# A nanobody against an FMN-binding domain from Phaeodactylibacter

Target sequence: MERFDNPDKFLHDAWHLLIKAAIKRKGDYQKPSVATIDTDGFARQRVIVLREVDLQNRQLTFFTDARSPKVGDLRNHPYLSCLFWDERKKVQIRMNGKTILEQGSESCRQYWDRLPVQGRSSYAALSAPGTPQKTDNVPLPDHWHDEMDLQETAYAFEHFMVIRSQVYRADLLHLHHEGHQRAKFSYQDGAWAGSWVAP

Starting nanobody (VHH): EVQLVESGGGLVQPGGSLTLSCAASGFTVSSYTMAWYRQAPGKKRELVAFITRFGYIDYMDSVKGRFTISRDNAKNSVYLQMNSLRAEDTAVYYCAAEFLFGEPDSWGQGTLVTVSS

Structure prediction before any mutation:
């Protein structure tokens, strides 16, 4: 990837890369590592899937199981730190956002109605994520299969949660053989402000 | 129940213009990312343009500045205005609705665009 001419172009291109990743549903940026803070103040991280990007409102959309520990973390400390890395482009994108959690809303229903049975299984387990068990199997109902009637998955909707992260900081790093580039940005009072910084 | 119907394809000379239309039924186009794809003989289907439900628009590099995607919510339709057409734009063009989990589930039947002198 060619070096960026200025910080503002870097930020615009970073947003476009995330939009394309969510649309094409492939490539390294589709599955960022995201961090929450637990009640003891320790970072917890996991990979999750980037579902949508609303550039105008600076929002990243993710799905999760409402029973997941990350939801408790976000209720106590509603900030999500996202790290996106593309091995081929050598561009790291970090975006920090304040979160809104949605469950049971019309917007959640609209997302849910578009999920196939396979996509609903992440929310269908009879036990919460992280619950101790003796087996390595997902604790789905006995009749669960990919060809089942969608109505039989309806109970799992109560576990479906949407995380929206409204981004207020970005930190962009380009590793390049002719010189690395890093730019940092903050969003305040309706505008992005940022500059080159030392890599 | 979900249907996408393309129209507006045809034979056109190099440098000419065409407008493709995609009428949707069974869903609201403003609630989805809508896209135009094309497939030339012997080639893989490729993404030409898309418009997200939030109004963000992008194009493949080779058509940028020549093609314009637009959406008319009142008519539940999506359009592709193609200007300055070239022979390499010859393809079957497909309208698609992008769903959350990967490949578009809803395609139109396609409309043939032939650019030939």
């Amino acid at each position: 990837m060619e070096r960026f001419d200025n910080p503002d172009k870097f930020l615009h291109d970073a947003w476009h890369l995330l939009i394309k990743a969510a649309i094409k549903r492939k490539g390294d940026y589709q599955k960022p590592s995201v961090a929450t803070i637990d009640t003891d103040g320790f970072a917890r991280q996991r990979v999750i899937v980037l579902r949508e990007v609303d550039l105008q409102n600076r929002q990243l959309t993710f799905f999760t199981d409402a029973r997941s520990p990350k939801v408790g973390d976000l209720r106590n400390h509603p900030y999500l730190s996202c790290l996106f890395w593309d091995e081929r482009k050598k561009v790291q994108i970090r975006m920090n956002g304040k979160t809104i959690l949605e469950q049971g809303s019309e917007s959640c229903r609209q997302y849910w109605d578009r999920l196939p049975v396979q996509g609903r299984s992440s929310y269908a387990a009879l036990s919460a994520p992280g619950t101790p068990q003796k087996t390595d199997n997902v604790p789905l109902p006995d009749h669960w299969h990919d060809e089942m009637d969608l109505q039989e998955t309806a109970y799992a909707f109560e576990h479906f949660m949407v995380i929206r992260s409204q981004v207020y900081r970005a930190d962009l790093l380009h590793l390049h053989h002719e010189g690395h580039q890093r730019a940092k940005f903050s969003y305040q009072d309706g505008a992005w402000a940022g500059s080159w910084v030392a890599p | 129940e979900v249907q996408l119907v393309e129209s507006g394809g045809g034979l056109v000379q190099p440098g000419g213009s065409l407008t493709l239309s995609c009428a949707a039924s069974g869903f609201t186009v403003s609630s989805y990312t809508m896209a135009w794809y094309r497939q030339a003989p012997g080639k893989k289907r490729e993404l030409v343009a898309f418009i997200t439900r939030f109004g963000y628009i992008d194009y493949m590099d080779s058509v940028k500045g020549r093609f314009t995607i637009s959406r008319d919510n009142a008519k539940n339709s999506v359009y592709l205005q193609m200007n300055s057409l070239r022979a390499e734009d010859t393809a079957v063009y497909y309208c698609a609705a992008e769903f959350l989990f990967g490949e578009p589930d809803s395609w139109g039947q396609g409309t043939l665009v032939t650019v030939s002198s």

The target is a Phaeodactylibacter protein with an FMN-binding domain of the pyridoxamine 5'-phosphate oxidase Alr4036 family. The site includes a helix bearing H16, I19, K20, I23 and K24, followed by R25 in a loop. Strand residues R51 to D54 and F63, loop residues L55 and Q56, and a patch of Y111, R114 and L115 complete it.

All structures and binding outcomes here are computer predictions, not measurements. Numbering is sequential along each chain, with no antibody scheme. Each mutant is made from, and compared with, the incumbent, the best nanobody so far.

## Charged contacts in CDR2 and CDR3

What happens when R53S shortens a binder arginine that forms a salt bridge with target E52 and a hydrogen bond to Y111, near the target's like-charged R164? The mutation is predicted to impair binding and is dropped. The mutant has no reliable pose, but serine presumably lacks the reach and charge for those contacts.

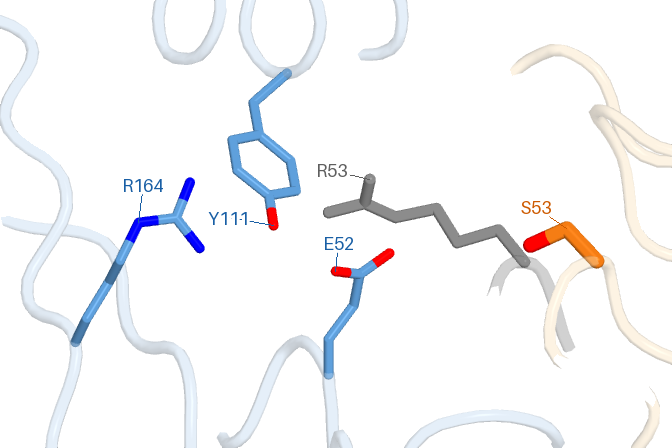
Binder mutation R53S beside target E52, Y111 and R164, with the old side chain gray, the new one orange and target residues blue. Each close-up shows one of several predicted models, with close polar atoms joined by dashes; a bond that most other predictions lack is treated as absent in the text.

How does G102E fare, where the binder's glycine only grazes target R25? The modelled interface is about as good as before, so glycine stays. Glutamate also just brushes R25, which may be why its charge earns nothing. Elsewhere, binder Y56 trades a hydrogen bond to target H16 for contact with K20.

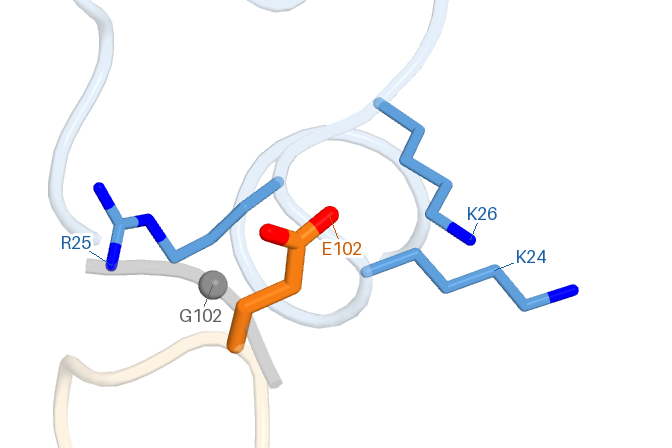
Binder mutation G102E with target K24, R25 and K26.

What does R53Q do to the position that holds target E52 and Y111? It is disfavored by the calculation, and arginine remains. No dependable pose emerges, though a likely cause is that neutral glutamine can donate hydrogen bonds but cannot form a salt bridge.

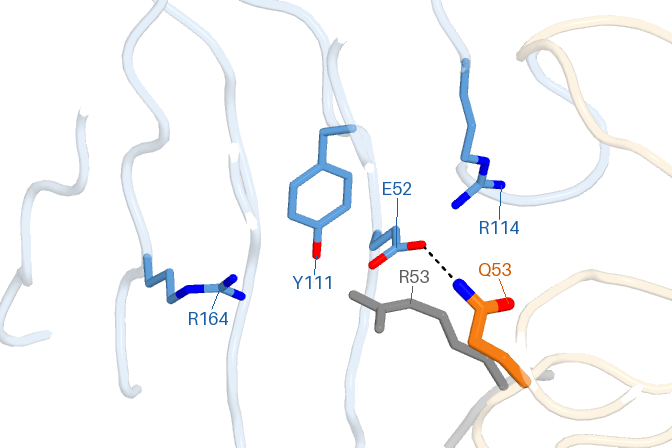
Binder mutation R53Q with target E52, Y111, R114 and R164.

What follows from E98I, which removes a binder glutamate salt-bridged to target R25? The modelled interface improves, and this mutant becomes the incumbent. Isoleucine makes only light contact with target I23, while binder R53 now packs against target E52. Perhaps the glutamate paid more to shed water than its salt bridge returned.

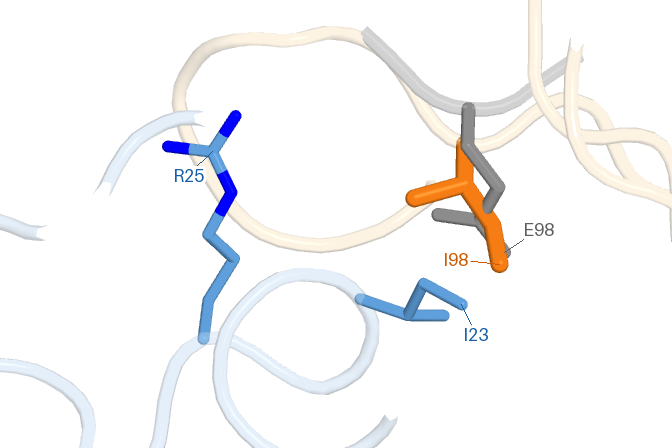
Binder mutation E98I with target I23 and R25.

With binder R53 now packed against target E52 as well as bonded to it and to Y111, how does R53H compare? It is expected to hurt badly and is discarded. The mutant cannot be placed with confidence; histidine, shorter and mostly neutral, is probably a poor partner for E52 here.

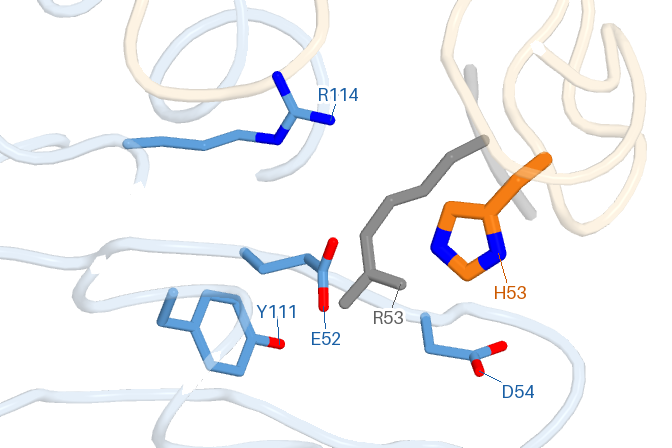
Binder mutation R53H with target E52, D54, Y111 and R114.

## The aromatic residues of CDR3 and CDR1

What is the effect of F101L, replacing a binder ring that rests on target L115 and P116? Predicted binding is essentially unchanged, and phenylalanine is retained. Leucine lies against target R51 and makes a backbone hydrogen bond to R25, so one set of contacts seems to offset another.

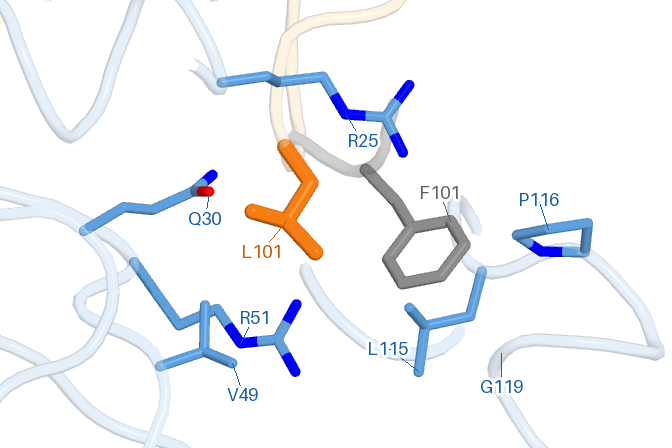
Binder mutation F101L with target R25, R51, L115 and P116.

How does Y32E/F99L perform, given that binder Y32 leans on target R114 and binder F99 has no consistent partner? The pair is favored by the calculation, and both mutations are carried forward. Binder E32 keeps the packing and adds a salt bridge to target R114, L99 makes a backbone hydrogen bond to target R25, and framework L47 meets target K24. Charge pairing may contribute, but neither mutation can be credited alone.

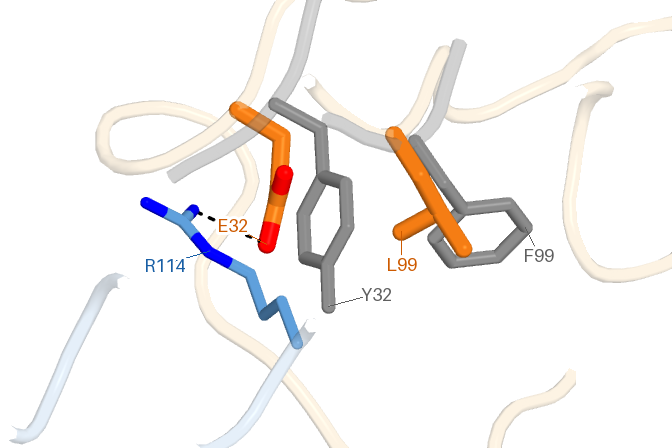
Binder mutations Y32E/F99L with target R114.

## CDR2 along the target's helix and strand

What comes of Y56D, where the binder's tyrosine hydrogen-bonds to target H16 and packs against H16 and I19? It is predicted to improve binding greatly and joins the incumbent. Aspartate touches target I19 and L55 and hydrogen-bonds to the L55 backbone. Binder F54 gains a backbone hydrogen bond to target Q56, and binder D58 takes over target H16. The shorter side chain plausibly lets CDR2 settle against the target, outweighing the nearby negative charge of target D54.

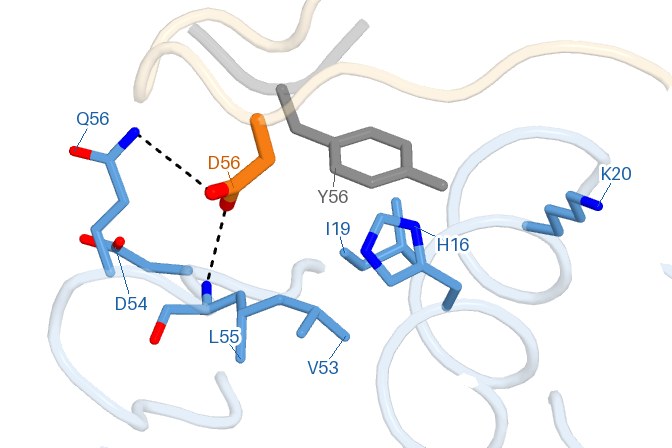
Binder mutation Y56D with target H16, I19, D54, L55 and Q56.

What about F54Y/Y59L, when binder F54 lies across target E52, V53 and D54, and binder Y59 hardly reaches target K20? The calculation shows no clear preference, so neither mutation is kept. Binder Y54 preserves the old contacts and adds a hydrogen bond to target E52, while L59 finds no lasting partner. The new bond may simply replace one to water.

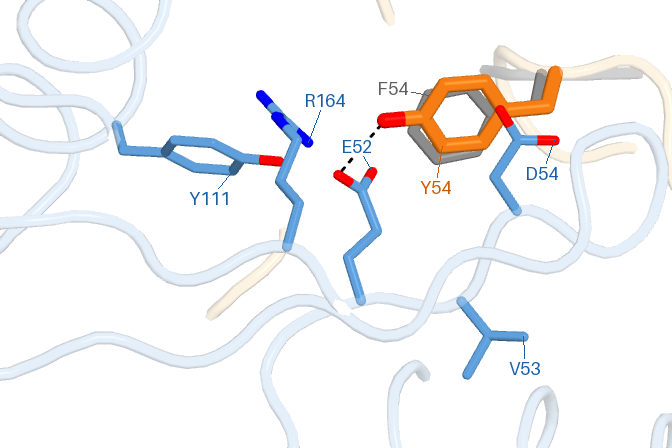
Binder mutation F54Y with target E52, V53, D54, Y111 and R164.

## Around target R114 and R25

What does E32Y/L100Q do, given that binder E32 pairs with target R114, while binder L100 contacts target Y111 and R114 and has a backbone hydrogen bond to R25? The combination is expected to help and becomes the incumbent. The restored Y32 packs against target R114, and Q100 keeps the bond to R25. Binder I98 and L99 gain backbone hydrogen bonds to target R114, although binder D58 loses its salt bridge to target K20. A reseated CDR3 may explain the gain, but the two mutations' shares are unknown.

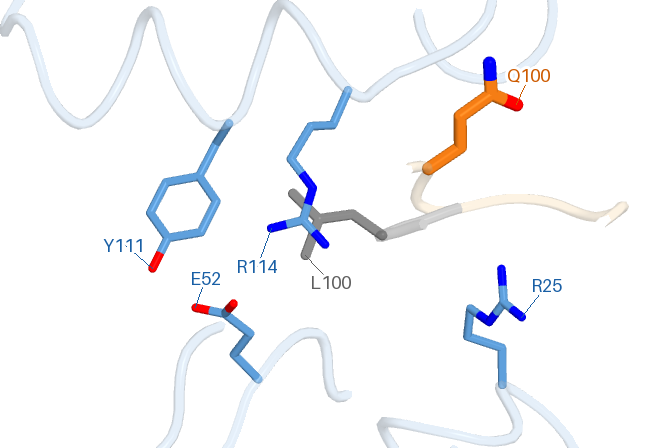
Binder mutation L100Q with target R25, E52, Y111 and R114.

How does R53S behave in this background, where the arginine still bonds to target E52 and Y111 but sits near target R114? The modelled interface deteriorates sharply, and the incumbent stands. Serine scarcely reaches E52, and binder Q100, G102 and D105 lose their bonds to target R25. This suggests that the arginine helps position CDR3 as well.

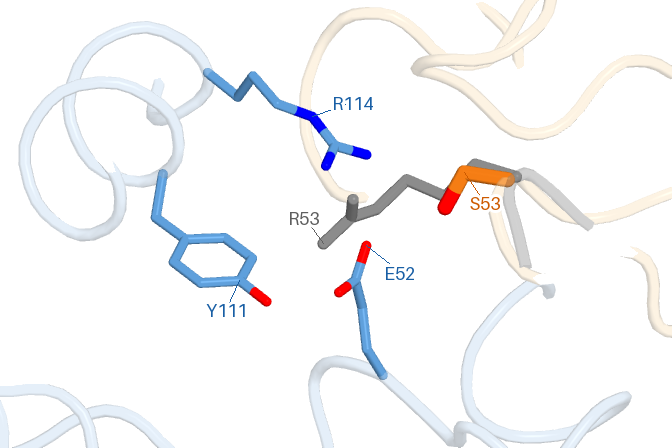
Binder mutation R53S with target E52, Y111 and R114.

What happens with Q100N/G102D, at binder positions that each make a backbone hydrogen bond to target R25? Predicted binding stays about level, and the pair is set aside. N100 only skims target R25, D113 and R114, whereas D102 forms a salt bridge with target R51 and contacts P116. Binder E103 picks up a backbone bond to target R25, so gains and losses appear to cancel.

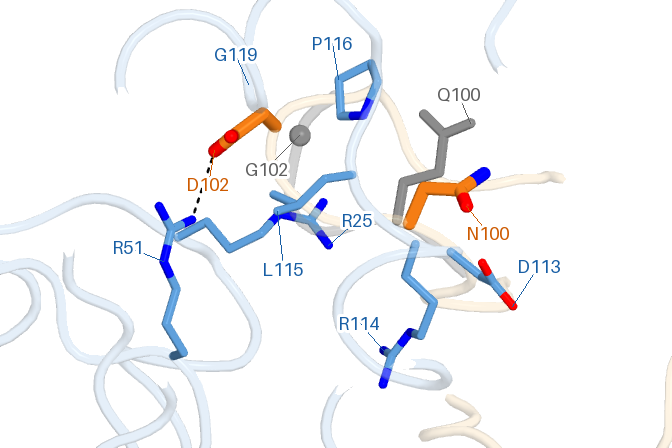
Binder mutations Q100N/G102D with target R25, R51, D113, R114 and P116.

## Large side chains of CDR2 and CDR3

How does F50T/Q100T fare, with binder F50 covering target I19 and I23 and binder Q100 bonded to target R25? It is disfavored by the calculation and is not adopted. T50 keeps target I23 but loses I19, and T100 exchanges the R25 bond for packing against target R114. Binder D105 also loses its salt bridge to target R25. Poorer coverage of the helix is a plausible cause, though either mutation could be responsible.

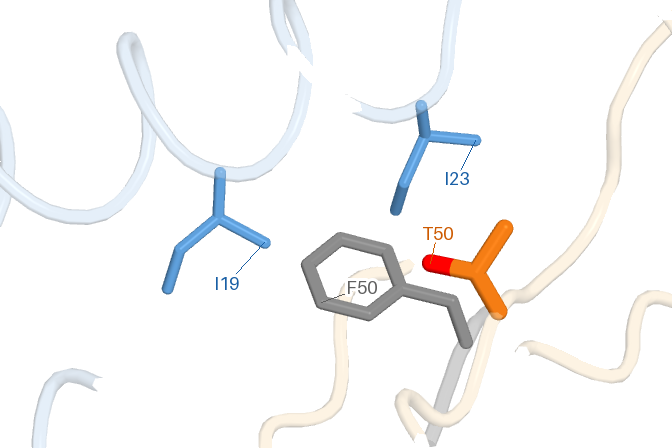
Binder mutation F50T with target I19 and I23.

What if R53Y puts a ring in place of the arginine that engages target E52 and Y111? The mutation is predicted to impair binding severely, so arginine stays. Tyrosine packs against E52 and hydrogen-bonds to it, but the salt bridge and Y111 bond vanish, and binder Y32, I98 and L99 lose contacts with target R114. As with serine, glutamine and histidine, the missing feature is probably a positive charge on a long side chain.

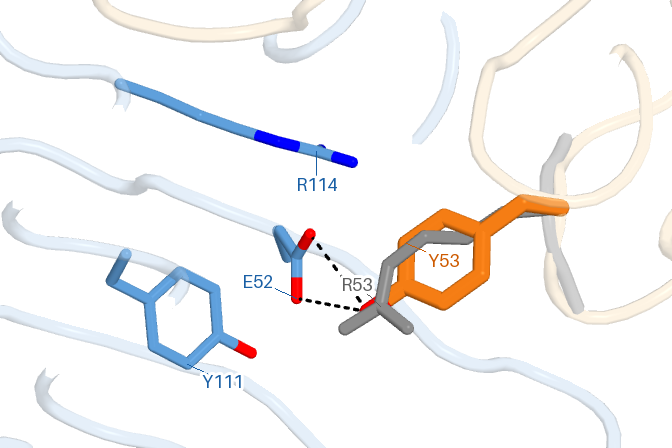
Binder mutation R53Y with target E52, Y111 and R114.

What does F101L do now that the binder's ring sits among target R51, F63, Y111, R114 and L115, with a backbone-to-backbone hydrogen bond to R114? Here it is expected to hurt, and it is dropped. Leucine retains F63, Y111 and R114 but loses R51, L115 and the hydrogen bond. The same mutation was neutral earlier, presumably because the ring had not yet settled into this pocket.

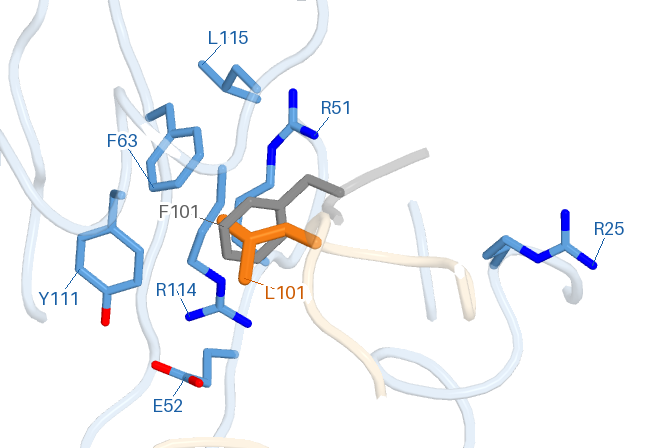
Binder mutation F101L with target R51, F63, Y111, R114 and L115.

How does F101D compare, placing an acid where that ring touches both arginines and hydrophobic residues of the target? The calculation strongly disfavors it, and phenylalanine remains. Aspartate forms salt bridges with target R25 and R51 but no longer packs against F63 or Y111, and binder I98, L99 and Q100 lose their backbone hydrogen bonds. Charge pairing apparently cannot repay an emptied pocket and a disturbed loop.

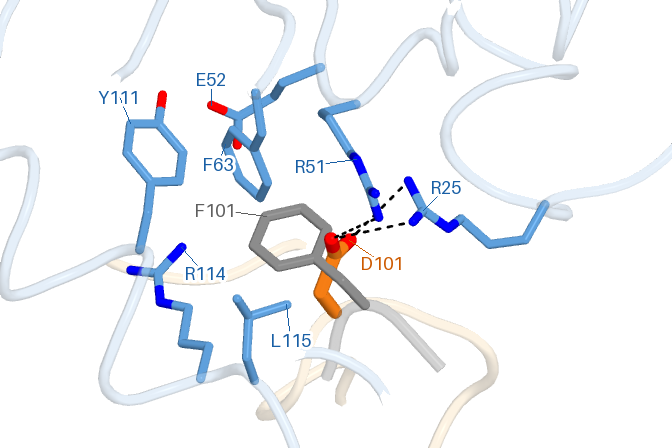
Binder mutation F101D with target R25, R51, F63, Y111, R114 and L115.

## The whole interface

The best design carries Y56D/E98I/F99L/L100Q. Its interface is modelled with confidence, and it is predicted to bind far better than the starting nanobody.

Its sequence: EVQLVESGGGLVQPGGSLTLSCAASGFTVSSYTMAWYRQAPGKKRELVAFITRFGDIDYMDSVKGRFTISRDNAKNSVYLQMNSLRAEDTAVYYCAAILQFGEPDSWGQGTLVTVSS

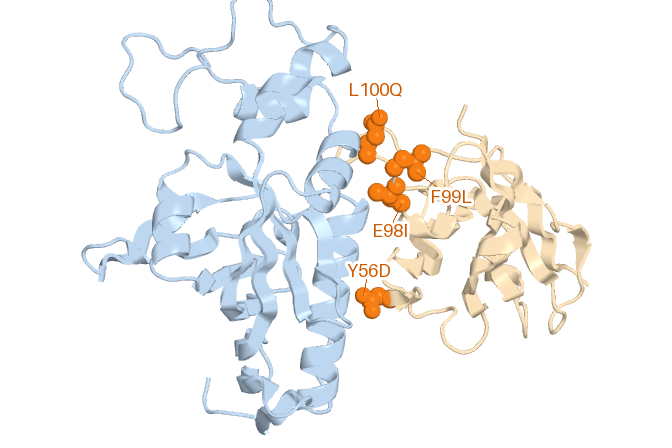
The whole complex, with the target pale blue, the binder pale orange and side chains that differ from the start as orange spheres.

The predictions favor a binder anchored by arginine at 53, reaching target E52 and Y111, and by phenylalanine at 101, filling the pocket around target F63, Y111 and L115. They strongly prefer aspartate to tyrosine at binder position 56, beside the backbone of target L55, and prefer isoleucine to glutamate at 98. Binder L99 and Q100 contribute backbone hydrogen bonds to target R114 and R25, and binder F50 covers target I19 and I23, though the evidence for these side chains comes only from paired mutations. At binder position 54, either phenylalanine or tyrosine appears acceptable.

The changes to avoid are replacing binder R53, shrinking or charging a well-seated F101, and probably shrinking F50. An added salt bridge is no guarantee on this surface: the calculation tends to favor designs that preserve hydrophobic packing and keep both loops hydrogen-bonded to the target.